Antibody recognition of a cystatin-B surface

The surface covered here is a patch of cystatin-B from Hydra vulgaris, built from neighbouring strands and the loops beside them. Cystatins are best known as inhibitors of cysteine proteases. The binder is an antibody Fv, a heavy-chain variable domain paired with a light-chain one. All structures and all changes in binding described here are computed predictions, and none has been checked by measurement.

Target, cystatin-B: MSMPGGTTAMKDATDEVQHIIEKVKDQVLGKVNDALENYKAISFKTQVVAGVNYFIKVDIGNDRYIHLRVFRPLPFDNEKFELHSVQEHKSKEDELKYF

Starting antibody, heavy chain then light chain: VH: QVQLPESGPRLVKPSETLSLTCSVSGEPVIREYTYLTWIRQHPGKGLEWIGNIFYTGRTYYSPSLKTRLTISIDTSKNQFYLRLNSATAADTAVYYCAREYSPVGEYATGSFGMDVWGQGTTVTVSS VL: DIVMTQSPLSLPVTPGEPASISCRSSQSVVYVLGYDYLDWYLQKPGQSPQLLIYLASYRASGVPDRFSGSGSGTYFTLKISRVEAEDVGVYYCMQRLGLPYTFGQGTKVEIK

A model of the two together, with the target as the first chain:
């Protein structure tokens, strides 16, 4: 059940989620060691906080994946997406969980 | 249990600075995705949001008070503060601190919003 | 500013009867994921405000189930299914989507 504050069920990525990871791409490049030979959102979960956290599985090419936690602030905060955490070296099958 | 007692002078002279402290007990003053908030209530009136500070240190102020207002945190004392410069009689009110909480984690626990308030402290601005 | 307008401003009630308070915002308070950033607070006589309802319809911890919130967008309702003597005080709606955060004028509920 989707209660405020918990993570939602996993969903396939949308164009909106792809745009979110594009907006934080420079921050991702500063945190990951691997080359981003691809950069495609695959699936995601959300979480209501003081804004929204997005937990996103990203295909970075050659059967390599990362998980991102991206914070979307409330509208009065200029809606700048912030990369708050990255998990490297994920597999396609690794579950998106809170991190 | 989290508590947020307010403290500070009860009488402030016009043109002086109104300074209040909110002492946080039961948790760290910095907590992810939490705003720490000042709200006031003029005599016989409703509630007015003054401003808050996010856990990142970013502050947000009511536009009507913005030029006179400072909110800050001291993690070593586990406190956050209100400073309102150039006080006038219009600043006479009961002042509350509150936390604006957002539960985090894999599963939801607790309430969103201003779920813990201090007891309030009355400040009178008078010569 | 997002203006919050409550109705009625004074609500005398008979114990055991239902009560209803409305709150209208001058702009939508809905954000992404469809949540309304609208809370309800009760200030009992001589006390600090306390949270009753968050995000329009979710009851805060420890709040009796006779309290319920509903509505979306710009119009919201707080209902008390059977008013008890301890429910007297001033009820405020508040939006926290836009700055400044704004409260309604308050609805004073008292036993007649």
């Amino acid at each position: 059940m989707s209660m405020p504050g918990g993570t939602t069920a996993m969903k396939d990525a949308t164009d909106e989620v792809q745009h979110i990871i594009e907006k934080v791409k420079d921050q991702v490049l500063g945190k990951v060691n691997d080359a981003l030979e691809n950069y495609k959102a695959i699936s995601f979960k959300t979480q209501v906080v003081a804004g929204v956290n997005y937990f996103i599985k990203v295909d970075i090419g050659n059967d390599r994946y990362i998980h991102l936690r991206v914070f979307r602030p409330l509208p009065f905060d200029n809606e700048k997406f912030e990369l708050h955490s990255v998990q490297e070296h994920k597999s396609k099958e690794d579950e998106l969980k809170y991190f | 249990q989290v508590q947020l007692p307010e403290s500070g002078p009860r009488l402030v002279k016009p043109s002086e600075t109104l300074s209040l402290t909110c002492s946080v007990s039961g948790e760290p003053v910095i907590r992810e995705y939490t705003y720490l908030t000042w709200i006031r209530q003029h005599p016989g009136k409703g509630l007015e949001w003054i401003g808050n500070i996010f856990y990142t240190g970013r502050t947000y102020y009511s536009p009507s008070l913005k030029t006179r207002l400072t909110i800050s945190i001291d993690t070593s004392k586990n406190q956050f503060y209100l400073r309102l410069n150039s006080a006038t009689a219009a600043d006479t009110a009961v002042y509350y601190c509150a936390r604006e909480y957002s539960p985090v984690g894999e599963y939801a626990t607790g309430s969103f919003g201003m779920d813990v308030w201090g007891q309030g402290t009355t400040v009178t601005v008078s010569s | 500013d997002i203006v919050m307008t409550q109705s009625p401003l004074s609500l005398p009630v008979t114990p055991g009867e239902p009560a209803s308070i409305s709150c209208r915002s001058s702009q939508s308070v809905v954000y992404v994921l469809g949540y309304d950033y609208l809370d309800w607070y009760l200030q009992k006589p001589g006390q600090s405000p306390q949270l009753l309802i968050y995000l329009a319809s979710y009851r805060a911890s420890g709040v009796p189930d006779r309290f319920s919130g509903s509505g979306s967008g710009t119009y919201f309702t707080l209902k008390i299914s059977r008013v008890e003597a301890e429910d007297v005080g001033v009820y405020y709606c508040m939006q926290r989507l836009g700055l400044p955060y704004t409260f309604g004028q308050g609805t004073k509920v008292e036993i007649k």

Residues are numbered sequentially along each chain, not by an antibody scheme. On the target, the patch combines a nonpolar, proline-rich face (Pro4, Val48, Val52, Pro73, Leu74, Pro75, Phe76) with polar and charged residues (Lys45, Asn53, Arg69, Asp77, His84). In the starting model, the heavy chain meets most of the polar groups. Its Tyr33 touches target Val49, Phe71 and His84 and hydrogen-bonds to Asn53, Arg69 and His84; its Arg58 forms a salt bridge with Asp77; its Glu106 pairs with Lys45 and hydrogen-bonds to Thr7. The light chain lays Tyr31, Leu33, Tyr35, Tyr37 and others over the nonpolar face. This antibody is the first parent.

Round 1 carries two heavy-chain mutations, Tyr33 to Ala in CDR-H1 and Phe54 to Ile in CDR-H2. The pair is expected to reduce affinity, so the parent stays. In the parent, Tyr33 has the contacts described above, while Phe54 lies against target Ala50 and Phe71. In the variant, neither Ala33 nor Ile54 keeps a lasting contact with the target, and the salt bridge from heavy-chain Glu106 to Lys45 also disappears. Alanine is probably too small to fill the tyrosine's place, though the two changes cannot be separated.

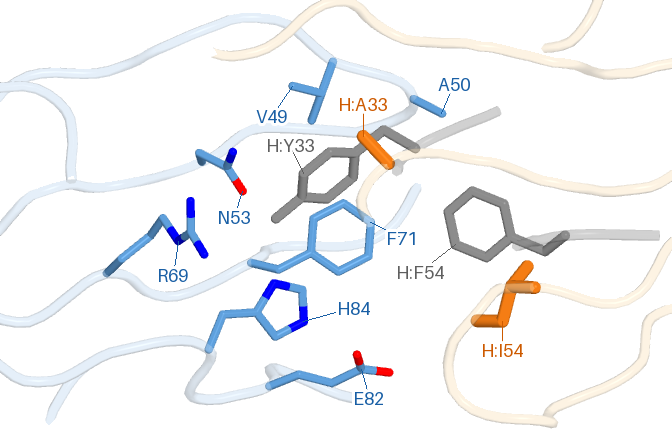
Heavy-chain Tyr33 to Ala and Phe54 to Ile, with the old side chains in gray, the new ones in orange and target residues including Val49, Asn53, Arg69, Phe71 and His84 in blue. Each close-up shows one of several predicted models, with close polar atoms joined by dashes; the discussion ignores those that don't recur across predictions.

Round 2 combines heavy-chain Ala108 to Tyr with light-chain Tyr31 to Val, Val32 to Leu and Tyr35 to Asp. It is predicted to bind much more weakly, and the parent is kept. Before the change, heavy-chain Ala108 touches target Gly5, light-chain Tyr31 covers Pro73, Leu74 and Pro75 and hydrogen-bonds to the backbone of Pro73, Val32 meets Val52 and Arg72, and Tyr35 rests on Pro4 and Val48. The variant has no reliable modelled placement, so its new contacts cannot be read. Asp35 would set a negative charge beside nonpolar Pro4 and Val48, a likely but unproven part of the loss.

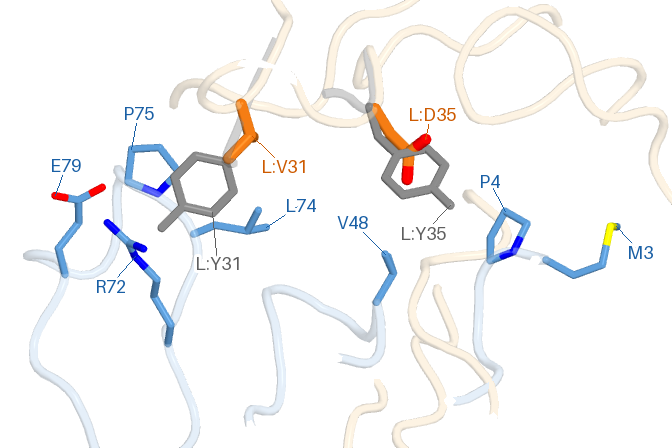
Light-chain Tyr31 to Val and Tyr35 to Asp, laid onto the parent's pose, near target residues including Pro4, Val48, Leu74 and Pro75.

Round 3 pairs heavy-chain Tyr33 to Phe with light-chain Leu97 to Pro in CDR-L3. The double mutant is a poorer predicted binder, and the parent is unchanged. Phe33 still touches target Val49, Phe71 and His84, and adds Asn53, but the hydrogen bonds to Asn53, Arg69 and His84 are gone. Light-chain Pro97 stays against Pro75, as Leu97 did. The heavy-chain Glu106 salt bridge with Lys45 is lost as well. Phenylalanine keeps the ring but has no hydroxyl, which may explain some of the loss.

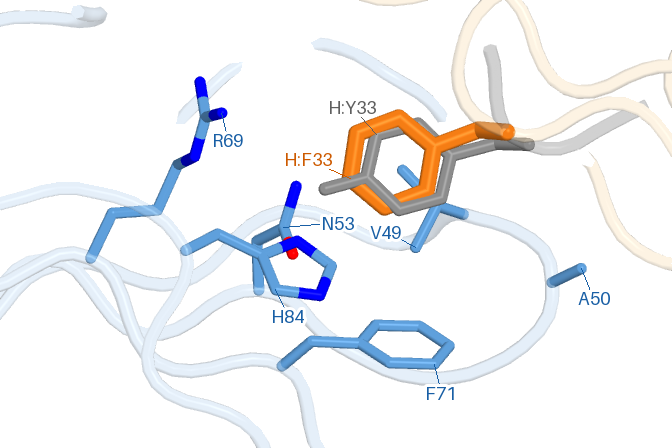
Heavy-chain Tyr33 to Phe beside target residues Val49, Asn53, Arg69, Phe71 and His84.

Round 4 brings together heavy-chain Tyr60 to Phe in CDR-H2 and Val104 to Ile in CDR-H3. This variant is expected to be a stronger binder and becomes the new parent. Tyr60 touches target Phe76 and Asp77 and hydrogen-bonds to Asp77; Phe60 keeps both contacts without the hydrogen bond. Val104 only grazes the target, whereas Ile104 settles against Tyr98. The slightly larger nonpolar side chain at 104 may help, but the round does not show which mutation matters.

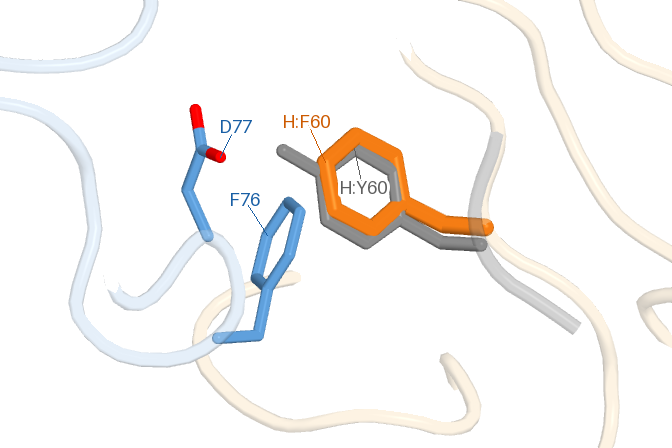
Heavy-chain Tyr60 to Phe facing target Phe76 and Asp77.

Round 5 has four mutations: heavy-chain Tyr33 to Leu and Glu106 to Arg, and light-chain Tyr31 to Lys and Tyr35 to Trp. Affinity is expected to fall sharply, and the parent remains. In the parent, heavy-chain Glu106 forms a salt bridge with target Lys45, hydrogen-bonds to Thr7 and to the backbone of Tyr98, and pairs backbone to backbone with Thr7. Tyr33 and the two light-chain tyrosines hold the contacts already described. No dependable pose emerges for the variant. Arg106 would bring a positive charge towards Lys45, a plausible source of repulsion, but the four effects are entangled.

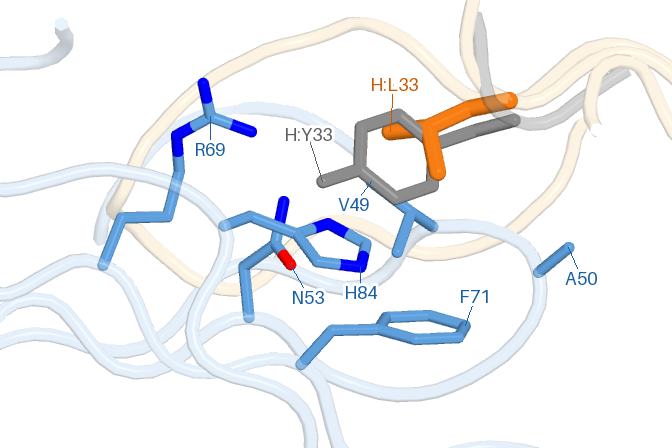
Heavy-chain Tyr33 to Leu, laid onto the parent's pose, near target Val49, Asn53, Arg69, Phe71 and His84.

Round 6 tests two mutations in CDR-H2, heavy-chain Phe54 to Gly and Phe60 to Lys. The result is a weaker predicted binder, and the parent holds its place. Phe54 touches target Phe71, a contact Gly54 cannot keep. Lys60 still meets Phe76 and gains a salt bridge with Asp77, while heavy-chain Glu32 gains one with Arg69. Against this, heavy-chain Tyr35 loses Phe76, and Glu106 loses its backbone pairing with Thr7. The new charge pairs evidently do not compensate in the prediction, perhaps because glycine leaves no side chain at 54.

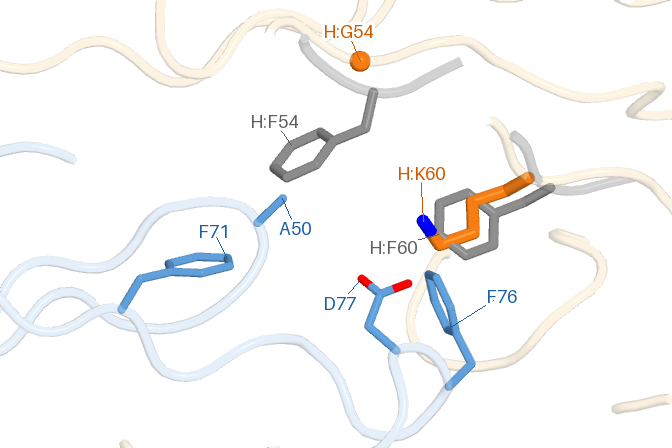
Heavy-chain Phe54 to Gly and Phe60 to Lys, with target residues Ala50, Phe71, Phe76 and Asp77.

Round 7 changes heavy-chain Arg58 to Tyr and Phe60 to Leu, together with light-chain Tyr31 to Thr and Leu33 to Tyr. The set is predicted to bind far more weakly, and the parent is retained. Heavy-chain Arg58 has salt bridges with target Asp77 and Glu82, and light-chain Leu33 sits among Thr46, Val48 and Val52. The variant's interface cannot be modelled with confidence. Tyr58 lacks the positive charge that faces two acids, which is one probable cost among several possible ones.

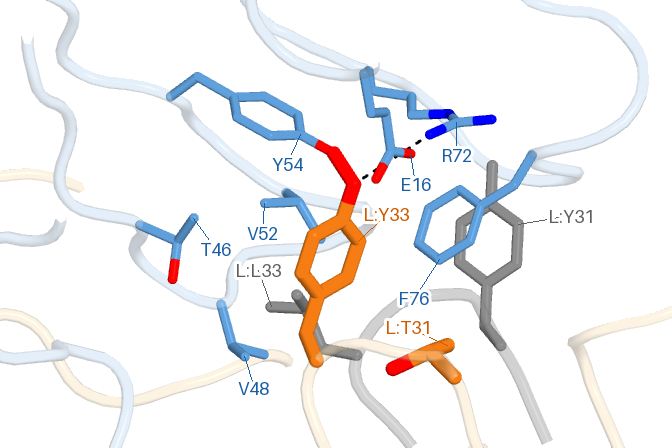
Light-chain Tyr31 to Thr and Leu33 to Tyr near target residues including Thr46, Val48, Val52 and Arg72.

Round 8 makes two conservative changes in CDR-H3, heavy-chain Ser102 to Thr and Glu106 to Asp. Predicted affinity is essentially unchanged, and the parent is not replaced. Thr102 keeps the contact with target Val49 but loses the hydrogen bond to the backbone of Ala50. Asp106 retains its links to Thr7 and Tyr98 and adds Lys97, while the salt bridge with Lys45 goes. Heavy-chain Tyr55 gains a hydrogen bond to His84. Aspartate keeps the negative charge on a shorter side chain, which may be why so much of the network survives.

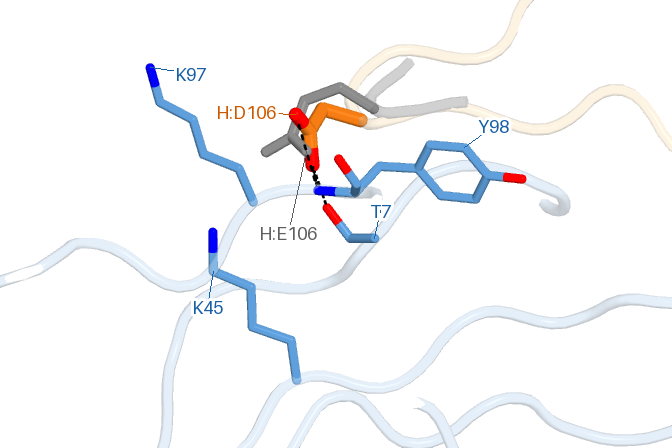
Heavy-chain Glu106 to Asp among target residues Thr7, Lys45, Lys97 and Tyr98.

Round 9 joins heavy-chain Arg58 to Lys with light-chain Tyr31 to Glu, Tyr54 to Glu and Arg96 to Asn. A large drop in affinity is expected, and the parent carries on. Light-chain Tyr54, a framework residue, touches target Pro4, and Arg96 merely brushes Leu74 and Phe76. The variant gives no trustworthy pose. Lys58 preserves the positive charge, so charge loss at that position is not the explanation; the two glutamates, set against proline-rich surface, are likelier contributors.

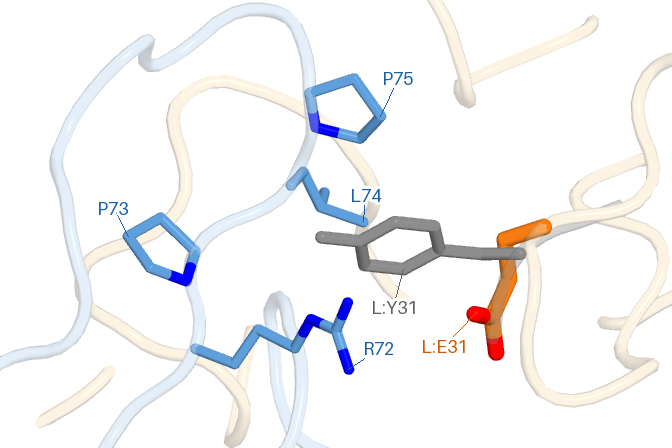
Light-chain Tyr31 to Glu, laid onto the parent's pose, beside target Arg72, Pro73, Leu74 and Pro75.

Round 10 introduces heavy-chain Ser102 to Trp and light-chain Tyr37 to Met. It is a much poorer predicted binder, so the parent stands. Trp102 touches target Val48, Val49 and Ala50 but loses the hydrogen bond to the backbone of Ala50. Met37 still rests on Leu74. Nearby, light-chain Tyr31 shifts its contacts from Pro73 towards Gly51 and the backbone of Arg72, and light-chain Tyr58 loses Met3. Thr102 gives up the same hydrogen bond at little predicted cost, so the bulk of tryptophan is a more likely problem.

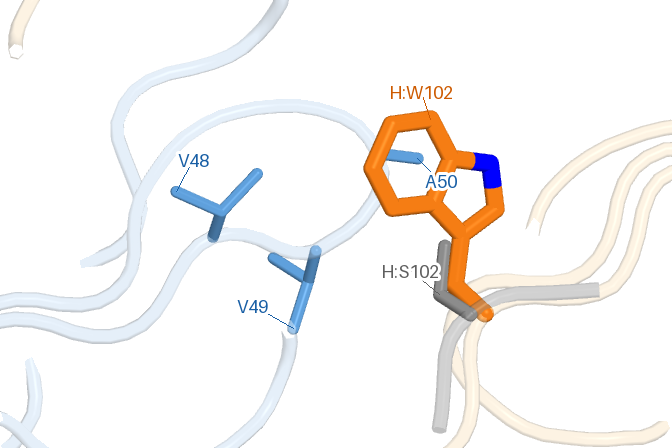
Heavy-chain Ser102 to Trp against target Val48, Val49 and Ala50.

Round 11 comprises heavy-chain Arg58 to Tyr and Gly105 to Val, plus light-chain Leu33 to Phe and Gly98 to Phe. The combination is expected to reduce affinity greatly, leaving the parent in place. Gly105 and Gly98 make only light contact in the parent, the first near target Gly6, Thr7, Gln47 and Tyr98, the second near Phe76. The variant's placement is uncertain. Three of the mutations put larger side chains into close quarters, and Tyr58 again removes a positive charge; either could contribute.

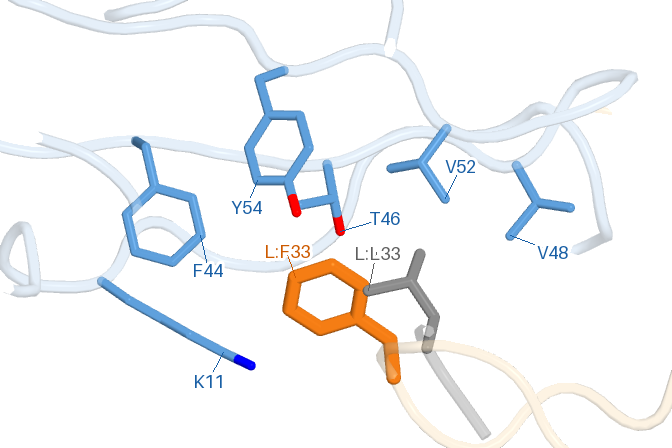
Light-chain Leu33 to Phe near target residues including Thr46, Val48 and Val52.

Round 12 includes heavy-chain Glu106 to Asp and Phe112 to Leu, with light-chain Tyr31 to Trp and Tyr37 to Trp. This is a better predicted binder, and it becomes the parent. Trp31 reaches across target Gly51, Val52, Arg72, Pro73, Leu74, Pro75 and Glu79, with a hydrogen bond to Glu79. Trp37 keeps Leu74 and adds Val48. Asp106 behaves as it does in round 8, and position 112 has no lasting contact before or after. The larger aromatic surfaces plausibly suit this nonpolar face, though no single mutation is isolated.

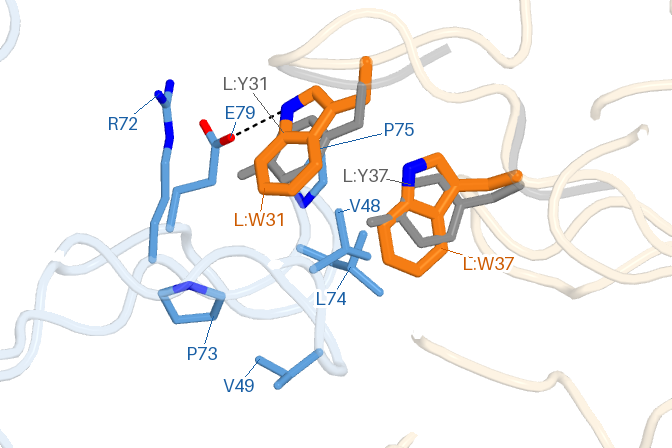
Light-chain Tyr31 to Trp and Tyr37 to Trp over target residues including Val48, Arg72, Leu74, Pro75 and Glu79.

Round 13 replaces two light-chain aromatics in CDR-L1, Trp31 to Met and Tyr35 to Ile. The variant is predicted to bind far more weakly, and the parent is kept. Met31 gives up the whole spread of contacts made by Trp31 and touches only target Phe76. Ile35 keeps Val48 but loses Pro4. On the heavy chain, Arg58 loses its salt bridge with Asp77, and Tyr35 and Phe54 lose contacts too. Losing two aromatic rings probably weakens the cover over the nonpolar face.

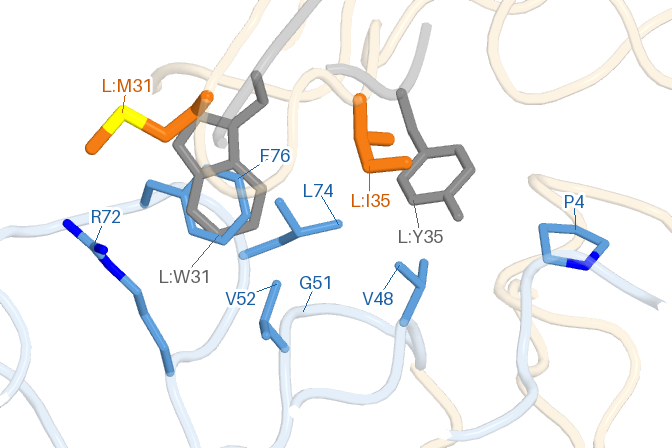
Light-chain Trp31 to Met and Tyr35 to Ile near target residues including Pro4, Val48, Arg72, Leu74 and Phe76.

Round 14 contains heavy-chain Tyr55 to Thr and light-chain Trp31 to Met, Tyr35 to Val and Tyr54 to Ile. It is expected to be a weaker binder, and the parent remains. Met31 here keeps target Arg72, Leu74 and Pro75 but not the rest. Val35 barely reaches Val48, and Thr55 and Ile54 hold nothing steadily. New contacts appear, including a salt bridge from heavy-chain Glu32 to Arg69, without rescuing the prediction. Smaller side chains in place of aromatic ones are again a reasonable suspect.

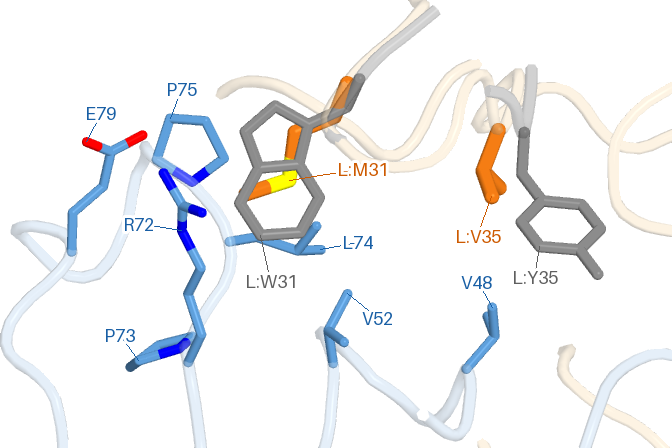
Light-chain Trp31 to Met and Tyr35 to Val beside target residues including Val48, Arg72, Leu74, Pro75 and Glu79.

Round 15 puts together heavy-chain Tyr107 to Thr and light-chain Leu55 to Phe in CDR-L2. The variant is expected to enhance affinity and takes over as the parent. Phe55 keeps target Pro4 and adds Val48, while Thr107, like Tyr107, makes only slight contact, near Gly5 and Gly6. CDR-H3 rearranges: Pro103 and Leu112 now touch Gly5, and Ala108 touches Met3 but loses its backbone pairing with Gly6. The larger aromatic side chain at 55 may favor the nonpolar surface, but position 107 could also contribute.

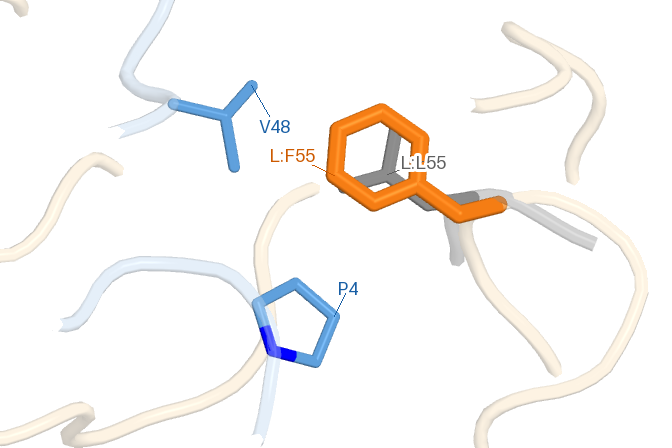
Light-chain Leu55 to Phe against target Pro4 and Val48.

Round 16 mutates heavy-chain Thr107 to Arg and light-chain Tyr54 to Lys. Binding is predicted to be weaker, and the parent is not displaced. Neither Arg107 nor Lys54 holds a steady contact, so the touch of Tyr54 on target Pro4 is lost. Heavy-chain Asp106 loses its backbone pairing with Thr7, and Pro103 and Ala108 lose Gly5 and Met3, although Gly110 gains a backbone pairing with Pro4. A charged lysine is probably a poor match for proline.

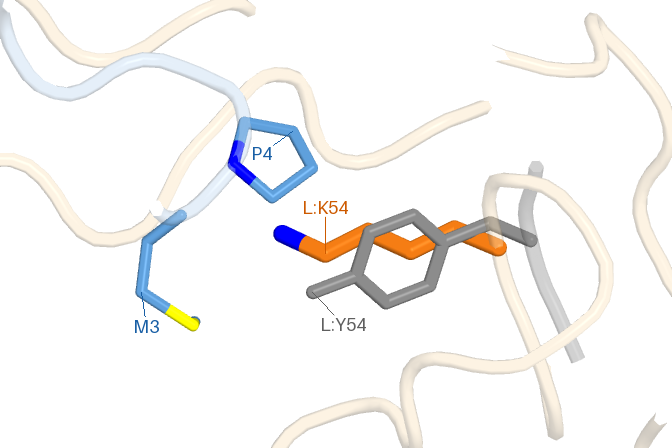
Light-chain Tyr54 to Lys near target Met3 and Pro4.

The best design overall is the variant from round 15, which is predicted to bind far more tightly than the starting antibody.

Best design, heavy chain then light chain: VH: QVQLPESGPRLVKPSETLSLTCSVSGEPVIREYTYLTWIRQHPGKGLEWIGNIFYTGRTFYSPSLKTRLTISIDTSKNQFYLRLNSATAADTAVYYCAREYSPIGDTATGSLGMDVWGQGTTVTVSS VL: DIVMTQSPLSLPVTPGEPASISCRSSQSVVWVLGYDWLDWYLQKPGQSPQLLIYFASYRASGVPDRFSGSGSGTYFTLKISRVEAEDVGVYYCMQRLGLPYTFGQGTKVEIK

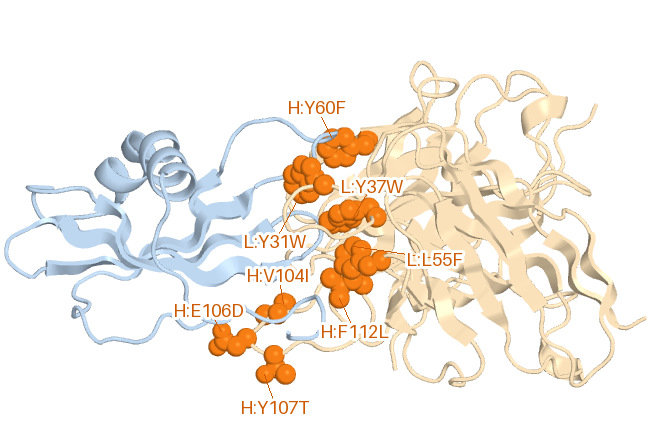
The whole complex, with the target in pale blue, the antibody in pale orange and the side chains that differ from the start as orange spheres.

What this target wants, as far as the predictions go, is a polar, precise heavy chain and a broad, aromatic light chain. On the heavy chain, position 33 favors Tyr, whose ring and hydrogen bonds serve target Phe71, Asn53, Arg69 and His84; Ala, Phe and Leu all appear in weaker variants. Position 58 favors Arg opposite Asp77 and Glu82, since both Tyr and Lys occur only in much weaker combinations. Position 60 suits Phe beside Phe76, and position 54 also favors Phe. Position 102 wants a small residue, Ser or Thr, and position 106 an acid, Asp or Glu, near Thr7 and Tyr98.

On the light chain, the predictions favor Trp at 31 and 37 across Leu74 and its neighbours, Phe at 55 over Pro4 and Val48, and Tyr at 35 and 54. Bigger is not always better: Trp at 35, and Tyr or Phe in place of Leu33, come only in much weaker sets. The choices to avoid are charged side chains against the proline-rich face, small or flexible ones where a broad ring lies, and bulk at heavy-chain 102. Because every round changes more than one residue, each of these preferences is a well-supported guess at best, not an isolated effect.